Student: The target is a DUF4354 domain-containing protein from Enterobacterales, possibly just one domain of it. Its site combines strands, a helical stretch and loops.

Target sequence: MKMSYVICSALLALTTISAHASPVKTPDLRIDAFKKEQGALAQRGELLYEVVFDVNVANLQNEDFKMPKSCFILSDEKGNKVVSSGISANLLMHYGGLDSKEGIVMFTSKDKNIYDMSLVRWSSTGCQSNTAKG

Starting minibinder, 92 residues: KKLSKKDKLIILQGENLLENLEKIEEQVDEFTPEMDIEELEALYEIIEWYVEQKLKEGNYSEKEKEEIYKEADKIFDKIDKRIEELEEEENQ

A model of the two together, with the target as the first chain:
Amino acid sequence: MKMSYVICSALLALTTISAHASPVKTPDLRIDAFKKEQGALAQRGELLYEVVFDVNVANLQNEDFKMPKSCFILSDEKGNKVVSSGISANLLMHYGGLDSKEGIVMFTSKDKNIYDMSLVRWSSTGCQSNTAKG
Amino acid sequence: KKLSKKDKLIILQGENLLENLEKIEEQVDEFTPEMDIEELEALYEIIEWYVEQKLKEGNYSEKEKEEIYKEADKIFDKIDKRIEELEEEENQ
């Protein structure tokens, strides 16, 4: 009854600790994307393959939202991923409550498999590397 | 493949950082007249973040870093100048 009571009381106190204000609210975003173009170009003696997607980003919250430092990630069902190499400035701006913006997102890779990748997601992490995991 | 004005593409990755900054500068010239202060501040932060991350990733000589900082400062000065203009208009 001694240590068991103390432990139970501490567990109840821990639930109240989590009542502190959460970190700044993360915006709820809807991402709709479809491929617009694809191509290849030679750069410094290597072929770079590129795909361009038309992207719509919708702020699903009633509150204004400042787009954080972020990127888009192109992936396929095999787990390959490519970080965006170009983003329309319009997509990186302020969103009013329930606002949406359209633009394009470009992805490039030394691997031609990028042509078969179609899932585009928004991310606030992993934006510094041009990684095609394969 | 031609980009429209609303497509205002910012190049965030590529092998040549200085070349990418020159492209960004051209795009900043084109679209900052239509931005408000909050948008300009967001643009400043994104470009600053991009430059900082690329400098960490690369093995740039001291001379190369000086060139990169000079180009980035041109971009930031243009954005800051536009913000100052808008602040003066608000204070009428």

How do they meet?

Tutor: All structures and binding changes here are predictions, not measurements. The binder's strand pairs with the target strand running from Ser85 to Ser88, near Ile104 and Met106. The binder's second helix rests against target Lys69, Leu92, Met93, His94 and Cys127. Each design alters binder residues in the baseline, the best design so far.

Student: What about lysine in place of Ile10, phenylalanine in place of Leu12 and methionine in place of Glu45? The two strand residues make backbone hydrogen bonds with target Ile87 and Ser85, while helical Glu45 forms a salt bridge with target Lys66.

Tutor: The design is predicted to bind more weakly. It has no reliable placement on the target, and no single swap can be blamed.

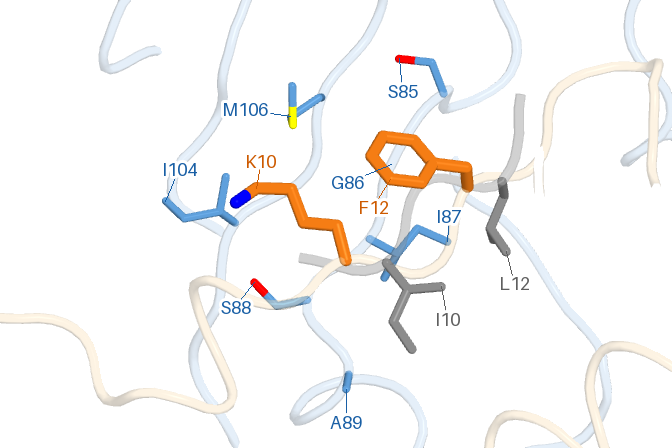
Lysine in place of Ile10 and phenylalanine in place of Leu12 near target Ser85 and Ile87, with old side chains gray, new ones orange and target residues blue. Here and below, any dashes link polar atoms that lie close in one sampled model; only those that persist from model to model count as bonds in the text.

Student: And asparagine in place of Ile10, lysine in place of Gln13 and aspartate in place of Glu15? On the target, Ile10 touches Ala89, Gln13 pairs with Ser85, and Glu15 bridges to Arg44 and Lys110.

Tutor: The modelled interaction gets weaker, with an uncertain pose. Both designs so far make position 10 polar, which may cost hydrophobic packing.

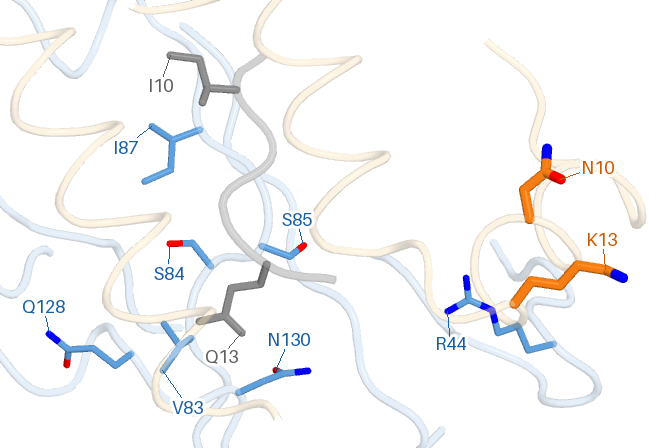
Lysine in place of Gln13 and asparagine in place of Ile10, overlaid on the baseline pose near target Ser85, Ile87 and Asn130.

Student: Trp49, in the second helix, lies against target Lys69 and Cys127. What does isoleucine in its place do?

Tutor: That swap is computed to be unfavorable. The new contacts are unclear, but isoleucine probably cannot cover the surface that a broad aromatic ring does.

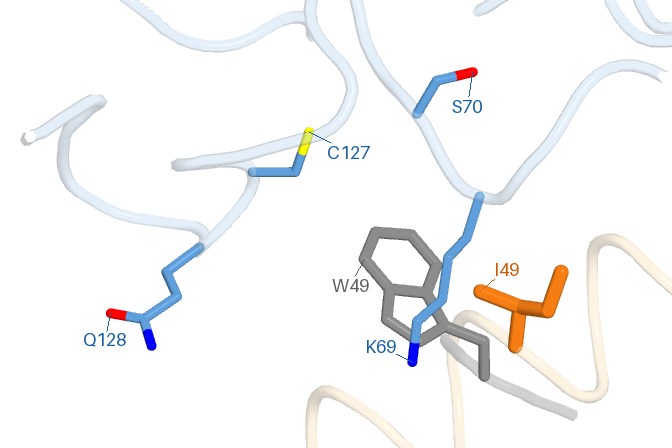
Isoleucine in place of Trp49, beside target Lys69 and Cys127.

Student: How about glutamine in place of Lys8, lysine in place of Leu9 and aspartate in place of Glu38? On the target, Lys8 pairs with Ala89, Leu9 sits against Ile104 and Met106, and Glu38 touches His94.

Tutor: Predicted binding weakens, and no dependable pose emerges. A charge on Leu9's hydrophobic patch is one plausible cause.

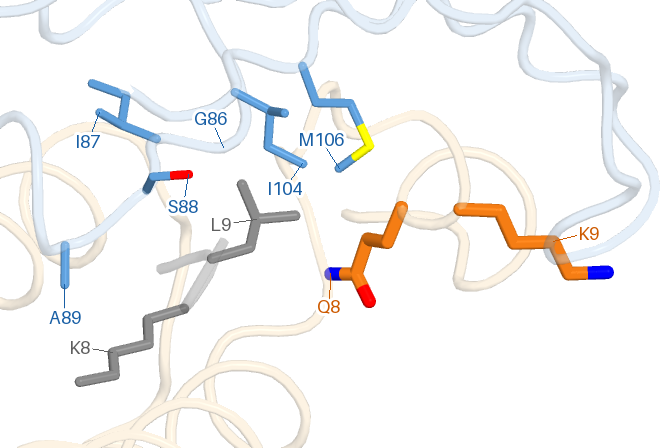
Lysine in place of Leu9 and glutamine in place of Lys8, overlaid on the baseline pose near target Ala89, Ile104 and Met106.

Student: What of arginine in place of Lys8, glutamine in place of Glu38 and valine in place of Ile46? The originals meet target Ala89, His94 and Leu92, respectively.

Tutor: Predicted binding is essentially unchanged, so the baseline stays. Arg8 keeps the backbone bond, which needs no particular side chain, and Val46 still reaches Leu92, though Gln38 lets go of His94.

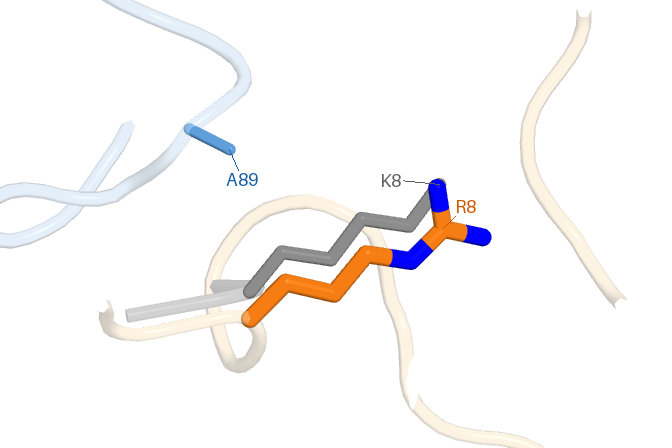
Arginine in place of Lys8, beside target Ala89.

Student: Consider valine in place of Ile11, tryptophan in place of Glu45 and methionine in place of Ile46. Ile11 grazes the target strand; the others meet target Lys66 and Leu92.

Tutor: This design is predicted to bind more weakly. Its placement is unresolved, so the lost charge and added bulk on the helix are only suspects.

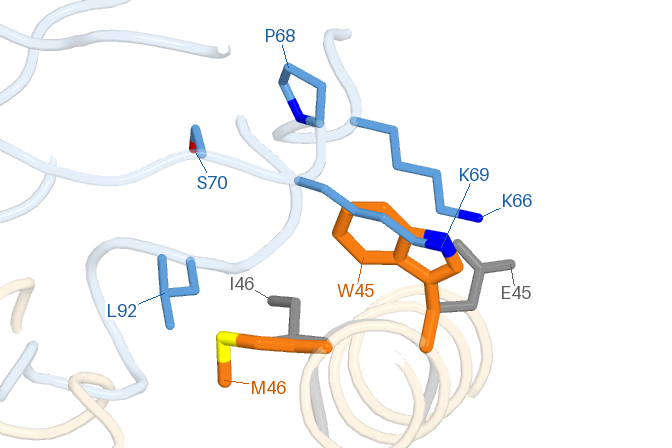
Tryptophan in place of Glu45 and methionine in place of Ile46, overlaid on the baseline pose near target Lys66 and Leu92.

Student: What about methionine in place of Leu9, aspartate in place of Glu15 and tyrosine in place of Glu19? On the target, Leu9 covers Ile104 and Met106, Glu15 bridges to Arg44 and Lys110, and Glu19, in the first helix, brushes Arg44.

Tutor: The modelled interaction gets stronger, making this the baseline. Met9 takes over Lys8's backbone bond with target Ala89, and Ile10 moves onto target Gly86, Ser88 and Ile104. Asp15 touches target Thr131, while Tyr19 has no lasting partner. The strand seems to slide by one residue into a better fit, though no swap can be credited alone.

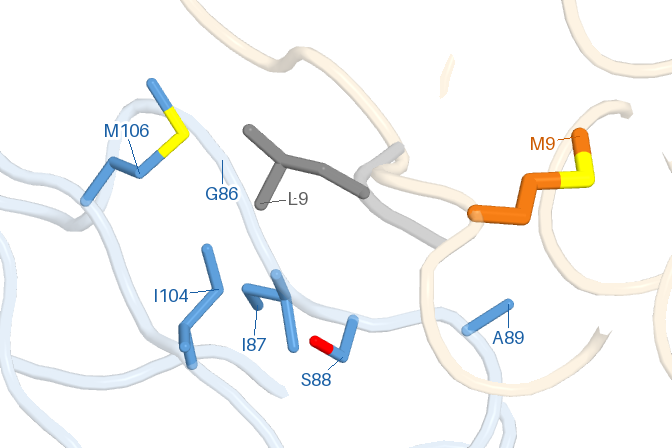
Methionine in place of Leu9, near target Ala89, Ile104 and Met106.

Student: With Ile10 now on target Gly86, Ser88 and Ile104, how does glutamine fare in its place?

Tutor: It is computed to be unfavorable. The binder shifts, and Gln10 only skims Ser88 and Ile104. A polar amide probably suits this patch less than a hydrocarbon does.

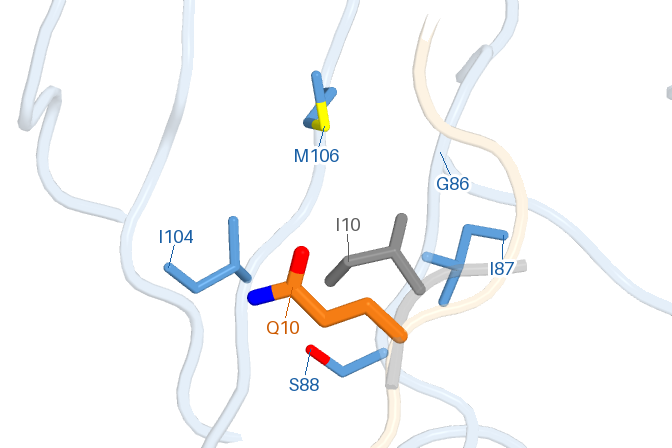
Glutamine in place of Ile10, near target Ser88 and Ile104.

Student: And valine in place of Leu12, which lightly touches target Ser85 and Gly86?

Tutor: Predicted binding gets weaker. Val12 holds no contact, and although Ala42 gains target Met93, Ile10 loses target Ser88 and Trp49 loses target Cys127. The shorter side chain may change how the whole binder sits.

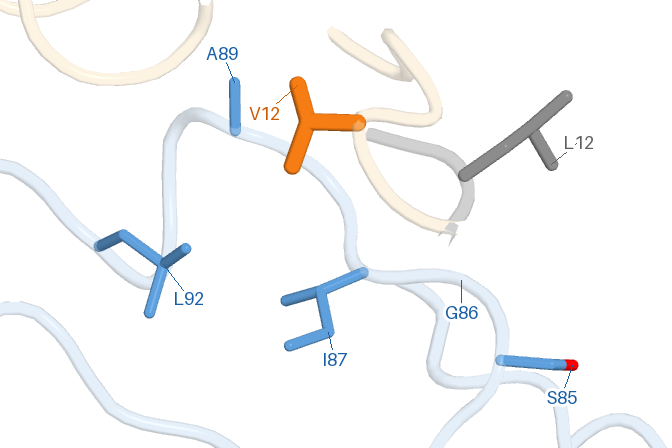
Valine in place of Leu12, near target Ser85 and Gly86.

Student: What about methionine in place of Leu43, a second-helix residue that just reaches target Ala89 and Met93?

Tutor: The modelled interaction gets much weaker, with no trustworthy pose. Such faint contacts don't explain that; perhaps leucine helps brace the binder's own fold.

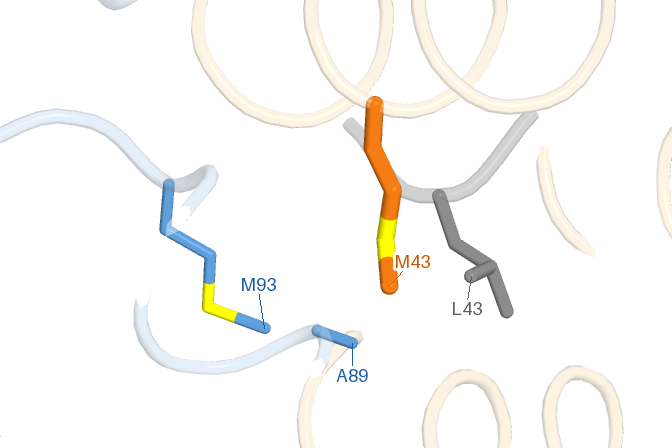
Methionine in place of Leu43, near target Ala89 and Met93.

Student: Take methionine in place of Lys8, arginine in place of Gly14 and aspartate in place of Asn16, all in loops. Lys8 now lacks a partner, Gly14 pairs with target Ser85, and Asn16 grazes target Gln43 and Arg44.

Tutor: This design is predicted to bind more tightly and becomes the baseline. In an adjusted pose, Arg14 forms a salt bridge with target Glu50. Met8 stays free and Asp16 merely brushes target Gly134, so the charge pair is a plausible, though unisolated, contributor.

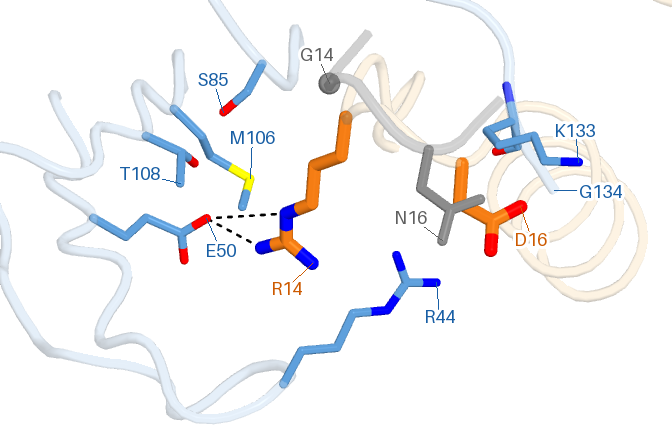
Arginine in place of Gly14 and aspartate in place of Asn16, near target Glu50, Ser85 and Gly134.

Student: How about tyrosine in place of Leu18, phenylalanine in place of Leu43 and aspartate in place of Glu64? Of these helical residues, only Leu43 reaches the target, faintly, at Ala89 and Met93.

Tutor: Together they are computed to be strongly unfavorable. Phe43 presses on Ala89, the binder moves, and its Met35 leaves Met93; Tyr18 and Asp64 hold no contacts. As with methionine, position 43 may need leucine's shape, although the other swaps could contribute.

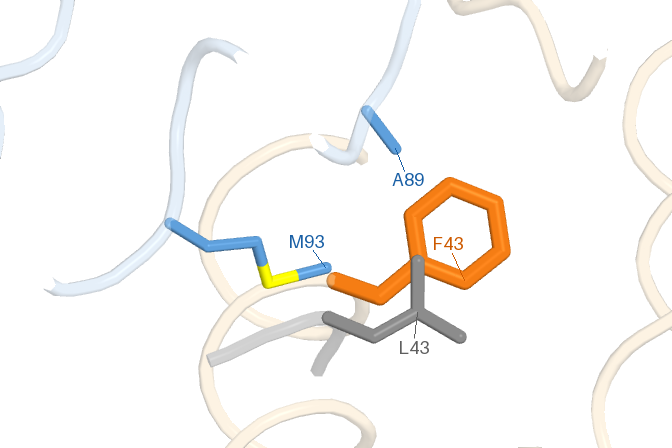
Phenylalanine in place of Leu43, near target Ala89 and Met93.

Student: And methionine in place of Gln13, which follows the strand and both pairs with and leans on target Ser85?

Tutor: The design is predicted to bind more weakly. Met13 keeps the backbone bond but leans on target Ile87, while Ile10 loses target Ile104. The greasier side chain may pull the binder out of position.

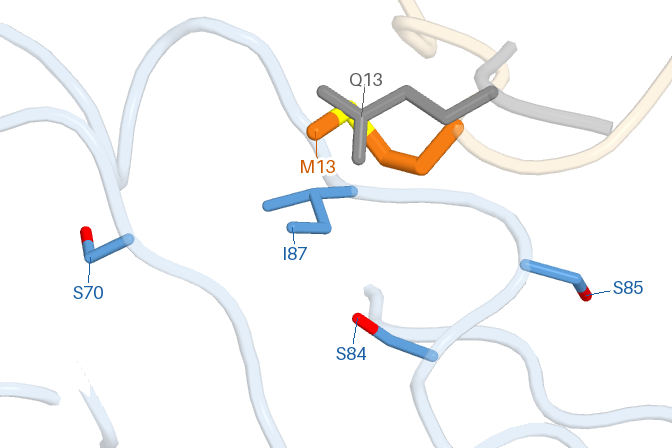
Methionine in place of Gln13 near target Ser85 and Ile87, with the old binder overlaid on the new pose.

Student: What of leucine in place of Ile11, asparagine in place of Gln13 and asparagine in place of Lys54? Ile11 now pairs with target Ile87 and touches Ala89, Gln13 pairs with target Ser85, and helical Lys54 is free.

Tutor: The modelled interaction weakens. Leu11 and Asn13 only graze the target, and Asn54 stays clear. Met8 and Leu12 pair with target Ala89 and Ser85, suggesting that the strand slips back to its starting alignment.

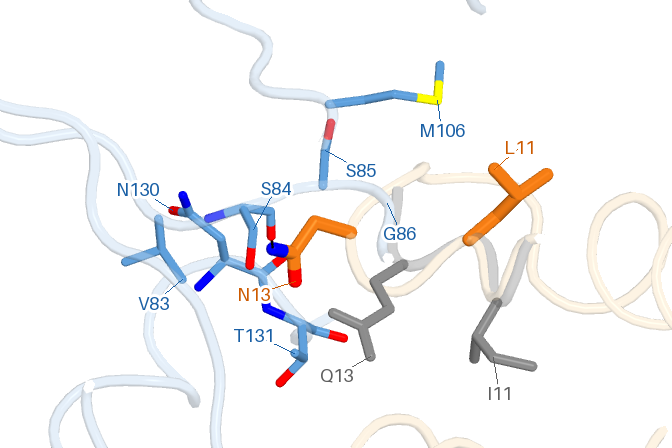
Asparagine in place of Gln13 and leucine in place of Ile11, near target Ser85, Gly86 and Asn130.

Student: What about histidine in place of Tyr50, a second-helix residue with no lasting target contact?

Tutor: That swap is computed to be favorable and joins the baseline. His50 has no lasting contact either, so the contacts don't explain the gain.

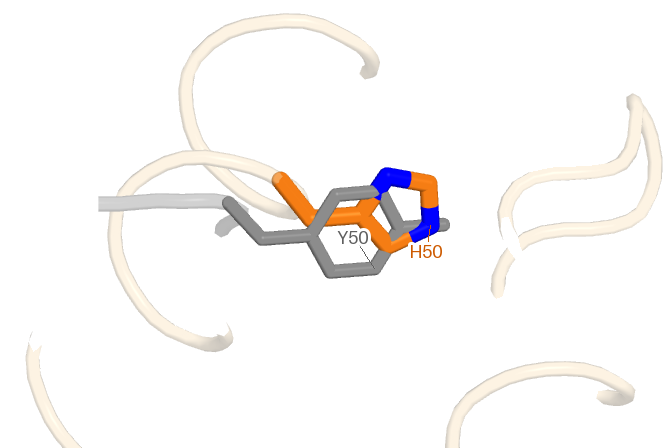
Histidine in place of Tyr50, with no target residue close enough to draw.

Student: And alanine in place of Met9, histidine in place of Leu12 and tyrosine in place of Met35? On the target, Met9 pairs with Ala89, Leu12 now rests on Met106, and Met35, in a loop, skims Met93.

Tutor: Predicted binding is weaker. Ala9 keeps the backbone bond and Tyr35 still skims Met93, but His12 scarcely reaches Met106, and Trp49 loses target Cys127. Poorer hydrophobic packing at position 12 may contribute.

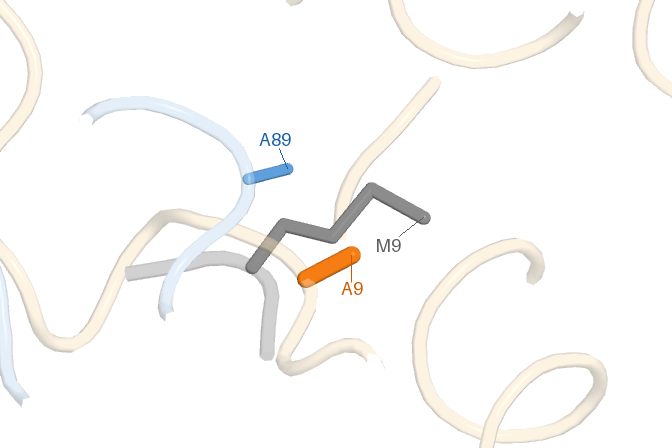
Alanine in place of Met9, beside target Ala89.

Student: How about valine in place of Leu12, lysine in place of Met35 and methionine in place of Glu45? The first two meet target Met106 and Met93 as before, while Glu45 no longer has a partner.

Tutor: This design is predicted to bind far more weakly. The pose changes, Val12 only brushes target Ser85 and Gly86, and neither Lys35 nor Met45 holds a contact. Valine again looks too short, though the other swaps may deepen the loss.

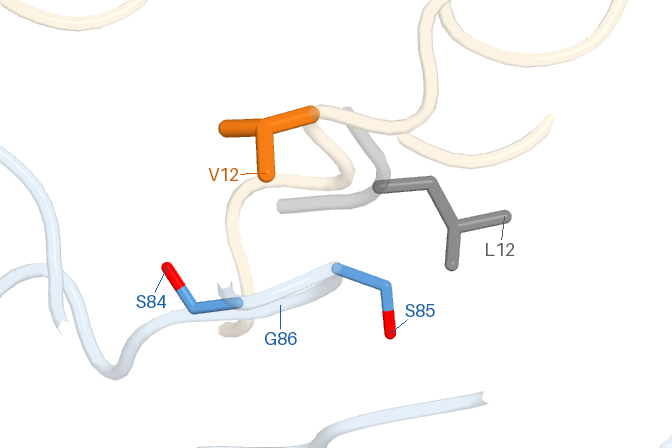
Valine in place of Leu12 near target Ser85 and Gly86, with the old binder overlaid on the new pose.

Student: Consider serine in place of Leu3, leucine in place of Asp7 and asparagine in place of Arg14. Among these loop residues, Leu3 is free, Asp7 grazes target Ser88, and Arg14 bridges to target Glu50.

Tutor: The modelled interaction gets weaker. Ser3 stays free and Leu7 gains target Ser88, Gly103 and Ile104, but Asn14 has no partner. Ile11 loses its bond to target Ile87, and Met8 replaces Met9 opposite target Ala89. The new packing apparently cannot offset the lost salt bridge and slipped strand.

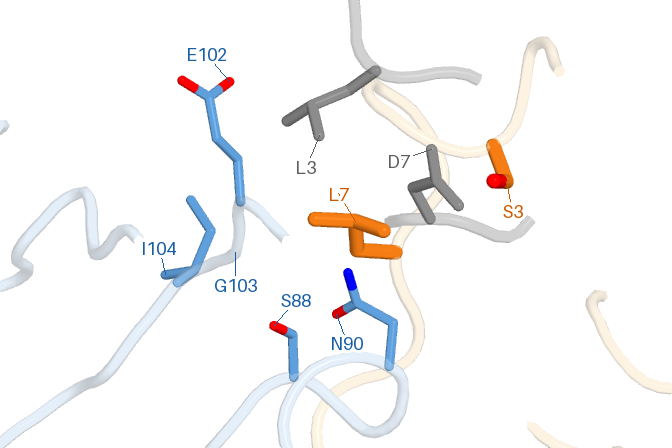
Leucine in place of Asp7 and serine in place of Leu3, with target Ser88, Gly103 and Ile104.

Student: Which design comes out best?

Tutor: The baseline carrying Met8, Met9, Arg14, Asp15, Asp16, Tyr19 and His50. It is predicted to bind far more tightly than the start, with a confidently modelled interface.

Its sequence: KKLSKKDMMIILQRDDLLYNLEKIEEQVDEFTPEMDIEELEALYEIIEWHVEQKLKEGNYSEKEKEEIYKEADKIFDKIDKRIEELEEEENQ

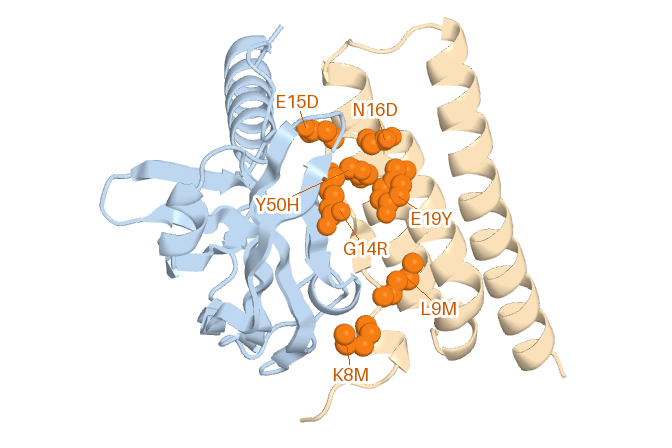
The whole final complex, with the target pale blue, the binder pale orange and side chains that differ from the start as orange spheres.

Student: So what does this target want from a binder?

Tutor: The predictions favor backbone pairing of binder positions 9, 11 and 13 with target Ala89, Ile87 and Ser85. Between those bonds they favor hydrophobic side chains, with Ile10 on target Ile104 and Leu12 on target Met106, followed by glutamine at 13 and a positive Arg14 facing target Glu50.

In the second helix, they favor aromatic Trp49 over target Lys69, Ser70 and Cys127, an aliphatic residue at 46 on target Leu92, and Glu38, Glu39 and Ala42 along target Met93 and His94. Leucine at 43 and histidine at 50 are preferred despite little or no contact.

Single swaps argue against glutamine at 10, valine at 12, methionine at 13 or 43, and isoleucine at 49. Combined swaps suggest avoiding anything that slides the strand back, even when it adds packing elsewhere.